# Fitting a nanobody to a recombinase

We start with a nanobody whose long CDR3 loop lies along a strand of its target, a recombinase family protein from Pseudomonadota. Every structure and shift in binding here comes from computation, not experiment.

Target: MAKIIGYARVSTNDQNLDLQIDALKKDGCTKRNIFLDKVSGTKKDRPGLEACLAILEPGDTLLVSRRFH

Starting nanobody: QVQLQESGGGLVQAGGSLRLSCAASGNISINDITGWYRQAPGKERELVASILDEDDTSYADSVKGRFTISRDNAKNTVYLQMNSLKPEDTAVYYCAARKASPDDSSRDFLRFPFYWGQGTQVTVSS

Backbone model:
């Protein structure tokens, strides 16, 4: 079964985090398939992206925020 | 159609080395390749190594220090160098890619369908 996996990078001070999660849900992600990383983290500190890559299967689709891709 | 071709698998003794290759063709470029996965019979697949650019690599804990992912633009190929192989490394290895769908400005997010190759068998005997 094809999944839609959502990924976004967020600021720790991002007051619209819930809006980004709601936007991903509107585009077809379930909450369990939404992964986040902090923008303020180091360049190589991306556990959210690694988790996305770990569950992706052929036929799945990854959604990425236009601002942070 | 997306075309990824893995090669370089085989039978090797524990402690040995293999280098896997992933070649892209069709509308997949080398820069779309995201990394390598493996799946042993009866087990869930796992992400082994990822490469988003030359400085942005990541590895599963089980392979750190033994495996190295790299990209060779001149040969249009992504490699997985596997050293100090263990029987636990026995699996089918797949390279994977994500390719952007045509941009749709009415959406908040970019869409990347995800693809694997047919796989190459690695068997490590004790």
């Amino acid at each position: 079964m094809a999944k839609i996996i959502g990924y976004a990078r967020v600021s720790t001070n991002d007051q619209n985090l819930d809006l980004q999660i709601d936007a991903l849900k509107k585009d077809g992600c379930t909450k369990r398939n939404i992964f986040l990383d902090k923008v303020s983290g180091t360049k190589k500190d991306r556990p959210g992206l690694e988790a996305c890559l770990a569950i992706l299967e052929p036929g799945d689709t990854l959604l990425v925020s236009r601002r942070f891709h | 159609q997306v075309q990824l071709q893995e090669s370089g698998g085989g039978l090797v003794q524990a402690g040995g080395s293999l280098r896997l290759s992933c070649a892209a063709s069709g509308n997949i470029s080398i820069n779309d390749i995201t990394g390598w996965y493996r799946q042993a019979p009866g087990k869930e697949r796992e992400l082994v190594a990822s490469i988003l650019d030359e400085d942005d690599t990541s590895y599963a804990d089980s392979v750190k220090g033994r495996f190295t992912i790299s990209r060779d633009n001149a040969k249009n190929t992504v490699y997985l160098q596997m050293n100090s192989l263990k029987p636990e490394d026995t699996a089918v290895y797949y390279c994977a890619a994500r390719k952007a769908s045509p941009d749709d400005s009415s959406r908040d997010f970019l869409r990347f369908p995800f693809y694997w190759g047919q796989g190459t068998q690695v068997t490590v005997s004790s």

Numbering is sequential along each chain, not an antibody scheme. The nanobody's L110, F112 and F114 make backbone hydrogen bonds with target V64, L62 and G59/D60, respectively. Nearby, its framework and CDR2 cover the target helix carrying L49, E50 and L53. Each candidate modifies the best nanobody so far, which we call the template.

## Candidate 1

We change S to G at position 50 and L to A at position 52, and the result is expected to be a weaker binder. In the template, L52 rests against target L49, while S50 grazes target L53. No reliable pose emerges, but smaller side chains plausibly leave this helix less covered.

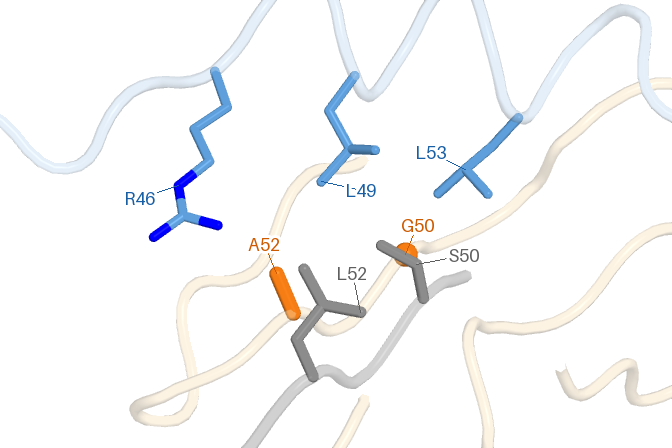
Position 50 (S to G) and position 52 (L to A) near target R46, L49 and L53, with old side chains gray, new ones orange and target residues blue. Each close-up shows one of several predicted models, with close polar atoms joined by dashes; the text follows the consensus of the predictions, so the two can differ.

## Candidate 2

Changing L to I at position 110 and F to H at position 114 is predicted to destabilize the complex. Both sites bond to the target's backbone, and F114 also covers target L56. Polar histidine may suit that leucine poorly, though the pose is uncertain and either substitution could be responsible.

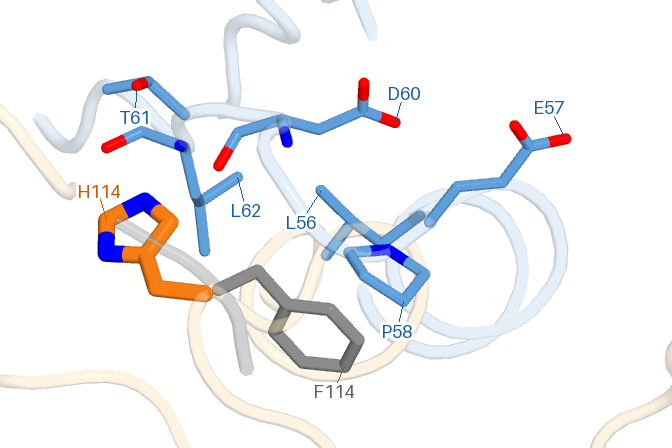
F to H at position 114, overlaid on the template pose near target L56 and D60.

## Candidate 3

Alone, F to Y at position 112 is predicted to be neutral. Tyrosine keeps the backbone bond to target L62 and the packing on target V64, losing contact with target H69. The hydroxyl seems tolerated, but the template stays.

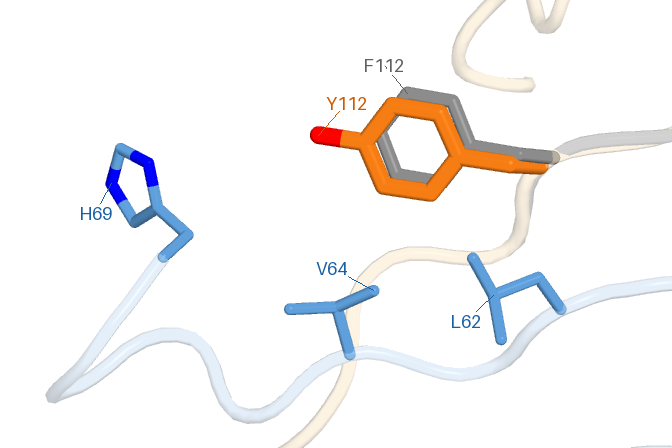
F to Y at position 112, beside target L62, V64 and H69.

## Candidate 4

With D to R at position 108 and F to V at position 109, the candidate comes out ahead in the prediction. Where D108 only brushed the target, R108 pairs backbones with target R66 and leans on target F68. Valine still reaches target A23, L24 and L63. Removing a negative charge near target D27 may help, although neither substitution is isolated. Both enter the template.

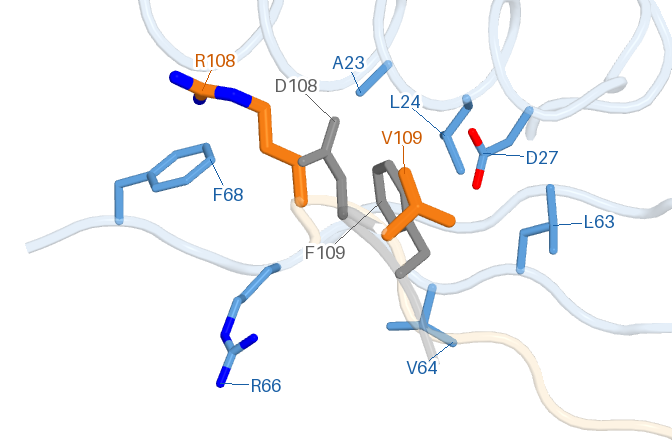
D to R at position 108 and F to V at position 109, near target A23, D27 and R66.

## Candidate 5

Next, D to Q at position 104 with R to L at position 111 is expected to reduce affinity. Q104 gains a backbone hydrogen bond to target R66. Leucine, however, keeps only target L63, giving up arginine's contact with target T61 and its hydrogen bond to the target's D27 backbone. Those losses probably outweigh the gain.

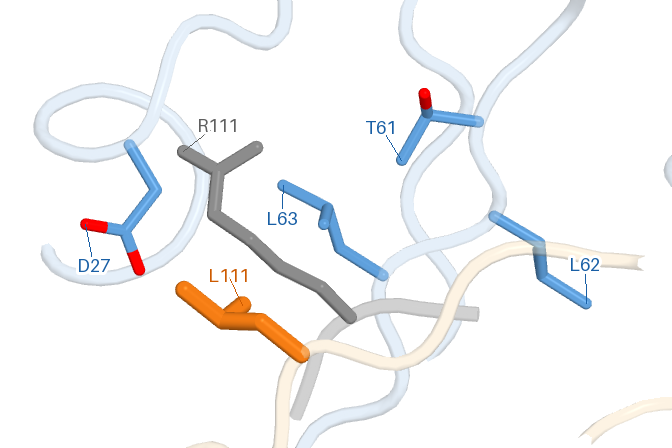
R to L at position 111, beside target D27, T61 and L63.

## Candidate 6

The pairing of V to F at position 109 and F to Y at position 112 comes out behind in the prediction. The restored phenylalanine additionally reaches target V64 and S65, while tyrosine preserves the existing contacts. Since tyrosine looked neutral earlier, position 109 may prefer a compact residue, even one touching less.

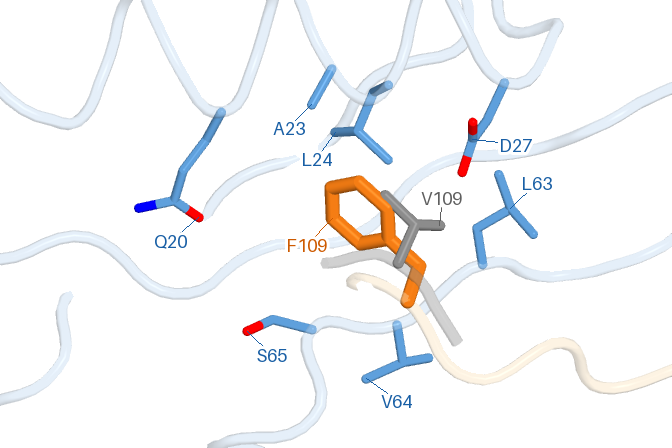
V to F at position 109, among target A23, L24, L63 and S65.

## Candidate 7

Now R to W at position 98 and S to E at position 105 are expected to leave affinity about the same. Arginine scarcely reached target L62, whereas tryptophan spreads across target L49, L53, L56 and L62. E105 adds a backbone bond to target R66. These contacts do not explain the flat result, and we keep the template.

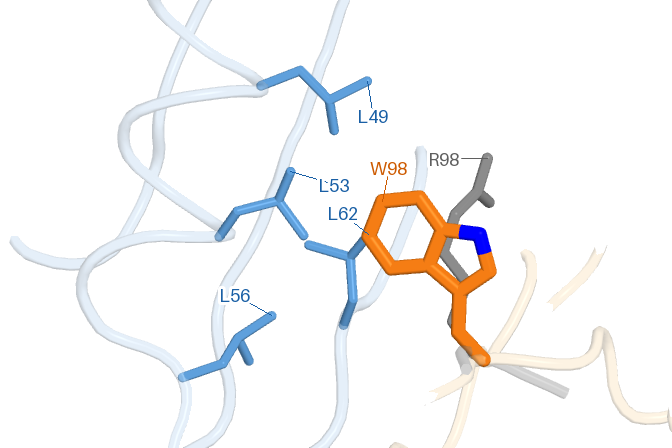
R to W at position 98, facing target L49, L53, L56 and L62.

## Candidate 8

Combining S to I at position 58 with R to D at position 111 is predicted to be strongly deleterious. S58 lay against target E50, and R111 bonded to the backbone of target D27. With no dependable pose, we can only infer that a greasy group and a negative charge suit these acidic neighbors poorly.

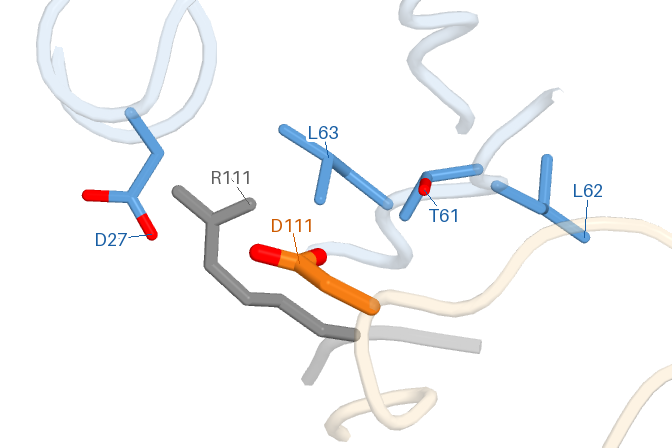
R to D at position 111, overlaid on the template pose near target D27 and T61.

## Candidate 9

A single substitution, R to V at position 111, is expected to reduce affinity sharply. The pose becomes uncertain, and this time we can attribute the outcome to one position. Valine presumably lacks the reach to lie along target T61 and L63, and its side chain cannot hydrogen-bond to target D27.

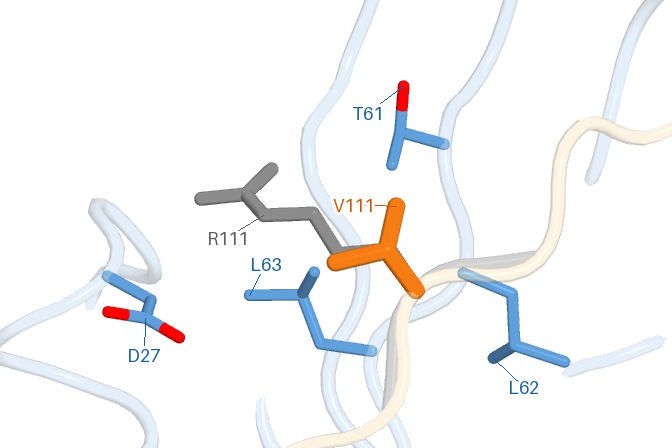
R to V at position 111, near target D27, T61 and L63.

## Candidate 10

With V to H at position 109 and F to E at position 114, the nanobody is expected to be a much weaker binder. V109 sat against target L24 and L63, and F114 against target L56 and E57. No convincing pose results. Both sites probably miss their hydrophobic packing, and glutamate may also repel target E57 and D60.

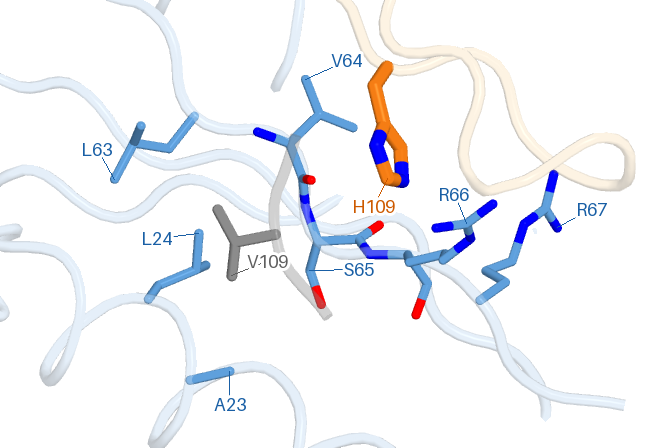
V to H at position 109, overlaid on the template pose near target A23, L24 and L63.

## Candidate 11

Substituting S to A at position 106 and F to P at position 112 is predicted to destabilize the complex severely. S106 had no steady partner, but F112 paired backbones with target L62. The new arrangement is unclear; proline, lacking an amide hydrogen, likely disrupts that pairing.

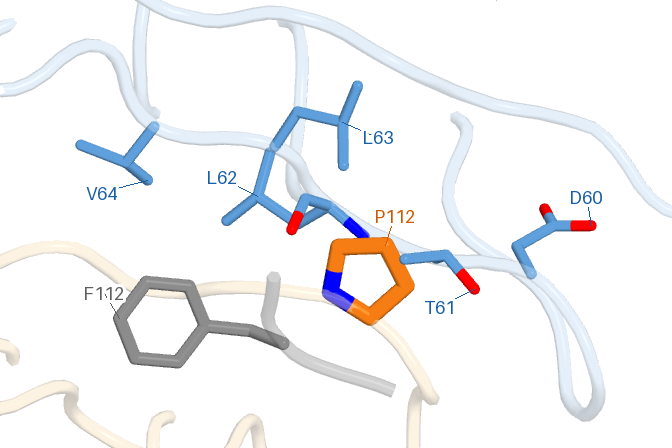
F to P at position 112, overlaid on the template pose near target L62 and V64.

## Candidate 12

By itself, R to Y at position 98 is predicted to be deleterious. It trades a glancing contact with target L62 for one with target L53, while the nanobody's D103 gains a salt bridge to target R66. The contacts offer no clear explanation.

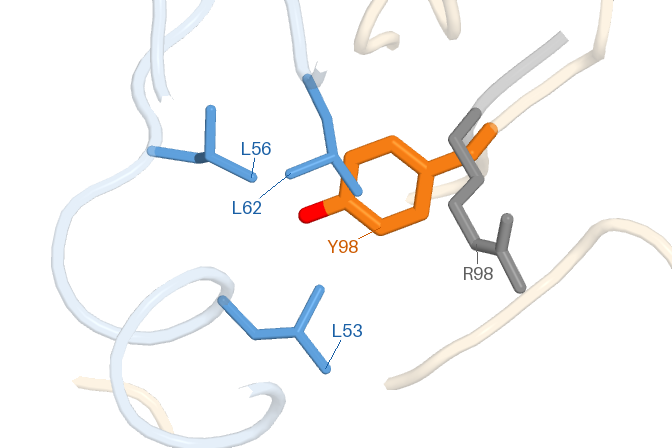
R to Y at position 98, near target L53, L56 and L62.

## Candidate 13

Back in CDR2, S to Q at position 50 with L to Y at position 52 comes out behind in the prediction. Glutamine gains packing on target E50 and L53, while tyrosine keeps target L49 but loses target R46. The nanobody's T34 also leaves target L53, so the extra bulk may shift how the helix sits.

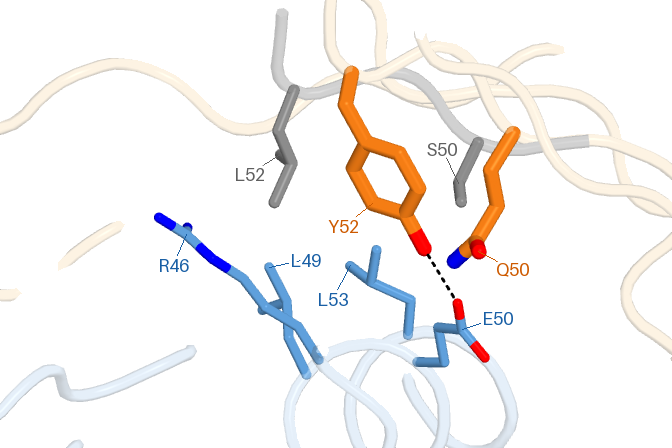
S to Q at position 50 and L to Y at position 52, near target R46, L49, E50 and L53.

## Candidate 14

Together, T to S at position 57 and R to E at position 111 are expected to reduce affinity greatly. T57 had no lasting contact, so suspicion falls on position 111. The pose is unresolved, but glutamate would forfeit arginine's hydrogen bond and bring like charge toward target D27.

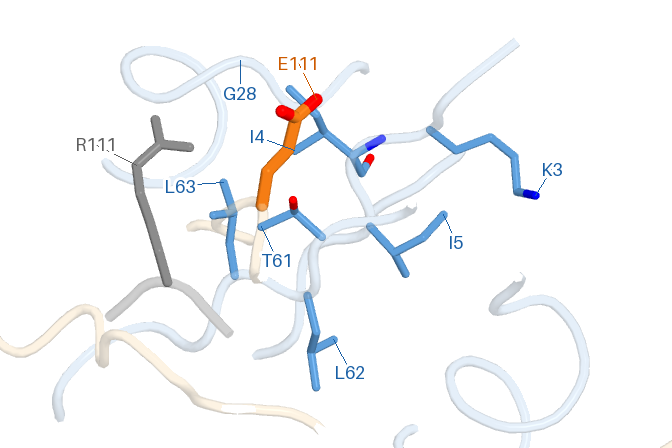
R to E at position 111, overlaid on the template pose near target T61 and L63.

## Candidate 15

Changing L to F at position 110 is expected to enhance affinity. The backbone bond to target V64 remains, and the ring now lies against target R66, plausibly because aromatic faces suit arginine. Elsewhere, the nanobody's I33 meets target L49 and L53, and its S106 hydrogen-bonds to target D27, though some other packing is lost. F110 joins the template.

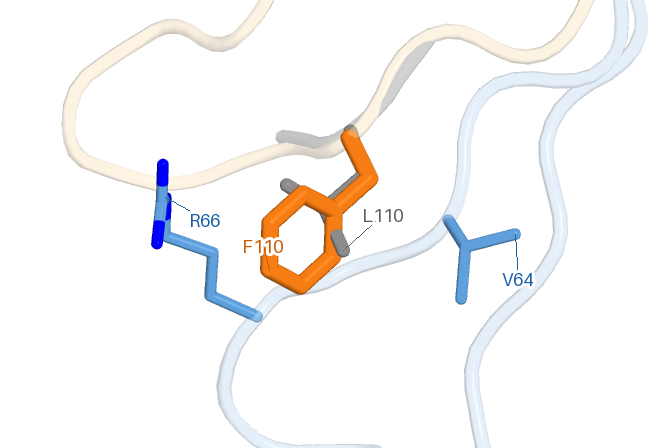
L to F at position 110, beside target V64 and R66.

## Candidate 16

Carrying I to V at position 33 and F to Y at position 112, this candidate comes out far behind in the prediction. The shorter valine loses target L49 and L53, and the nanobody's S106 loses its bonds to target D27 and R66. Tyrosine retains its strand pairing. That points toward valine, although tyrosine may behave differently in this template.

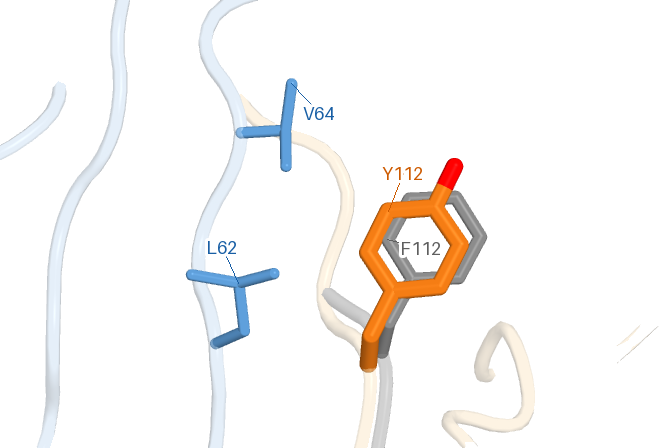
F to Y at position 112, beside target L62 and V64.

## Candidate 17

Here, E to Q at position 54 and S to Y at position 105 are predicted to destabilize the complex. Position 54 still only skims target R46. Tyrosine finds target H69 where serine had no partner, but neighboring S106 loses its bonds to target D27 and R66, apparently a poor trade.

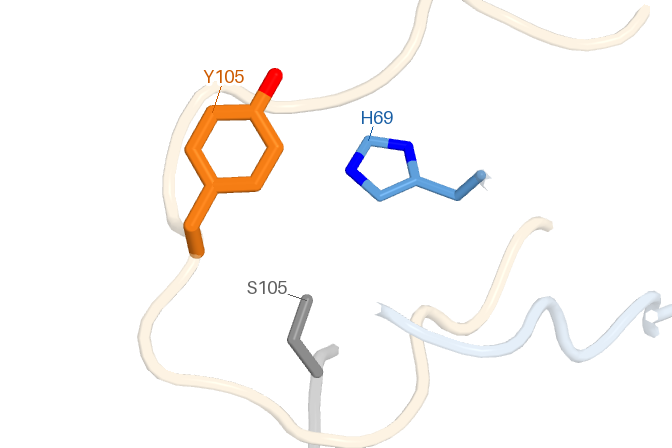
S to Y at position 105 near target H69, with the template overlaid on the new pose.

## Candidate 18

Taking S to W at position 105 and S to K at position 106 is predicted to be highly deleterious. S105 had no steady contact, whereas S106 bonded to target D27 and R66. There is no trustworthy pose, but two large residues may not fit this stretch of loop.

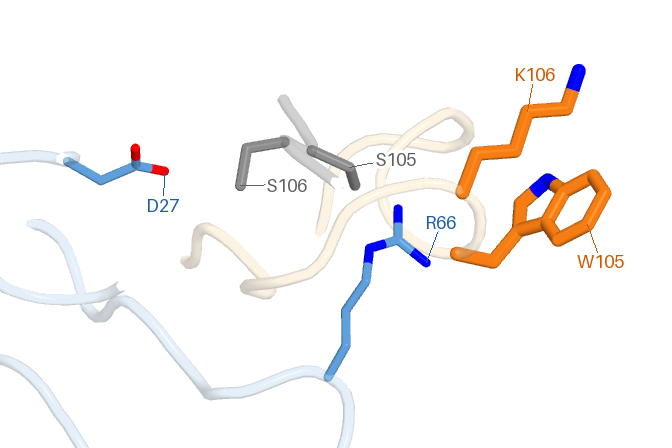
S to W at position 105 and S to K at position 106, overlaid on the template pose near target D27 and R66.

## Candidate 19

With I to Y at position 51 and R to L at position 98, the nanobody is expected to be a stronger binder. Leucine settles against target L56 and L62, a hydrophobic patch that arginine hardly touched. Position 51, previously without a partner, just brushes target L53. The nanobody's R45 gains bonds to the target backbone at A54 and L56, and its T34 replaces I33 against target L53. Leucine's fit is a plausible explanation, but the substitutions arrive together, and we keep both.

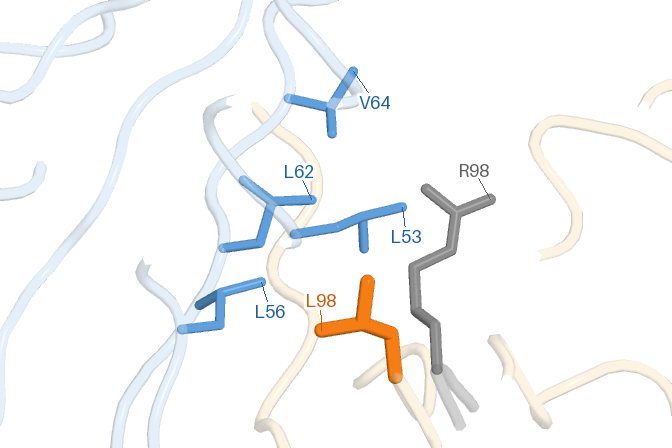
R to L at position 98, facing target L53, L56, L62 and V64.

## What the predictions favor

The best design carries Y51, L98, R108, V109 and F110, and comes out far ahead of the start in the prediction, with a confidently modelled interface.

Final nanobody: QVQLQESGGGLVQAGGSLRLSCAASGNISINDITGWYRQAPGKERELVASYLDEDDTSYADSVKGRFTISRDNAKNTVYLQMNSLKPEDTAVYYCAALKASPDDSSRRVFRFPFYWGQGTQVTVSS

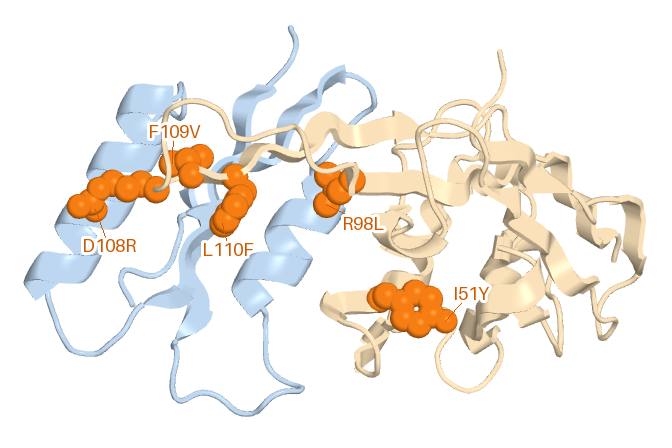
The final complex, with the target pale blue, the nanobody pale orange and side chains differing from the start as orange spheres.

The predictions favor a CDR3 whose positions 108, 110, 112 and 114 pair with the target's backbone from R66 to G59. Along it, they prefer phenylalanine at 110, aromatic rings at 112 and 114, and arginine at 108 alongside compact valine at 109. Position 111 calls for arginine, as every candidate replacing it is predicted to bind more weakly.

Around the target's L49, L53 and L56, the favored design offers largely hydrophobic packing from its Y37, L47, L52 and L98, the last introduced together with Y51. Its D53 and D103 add salt bridges to target R46 and R66.

The predictions argue against proline in the paired strand, acidic or short hydrophobic residues at 111, polar replacements at 109 and 114, bulk at both 105 and 106, and jointly shrinking or enlarging 50 and 52. Extra contact alone is a poor guide to predicted affinity.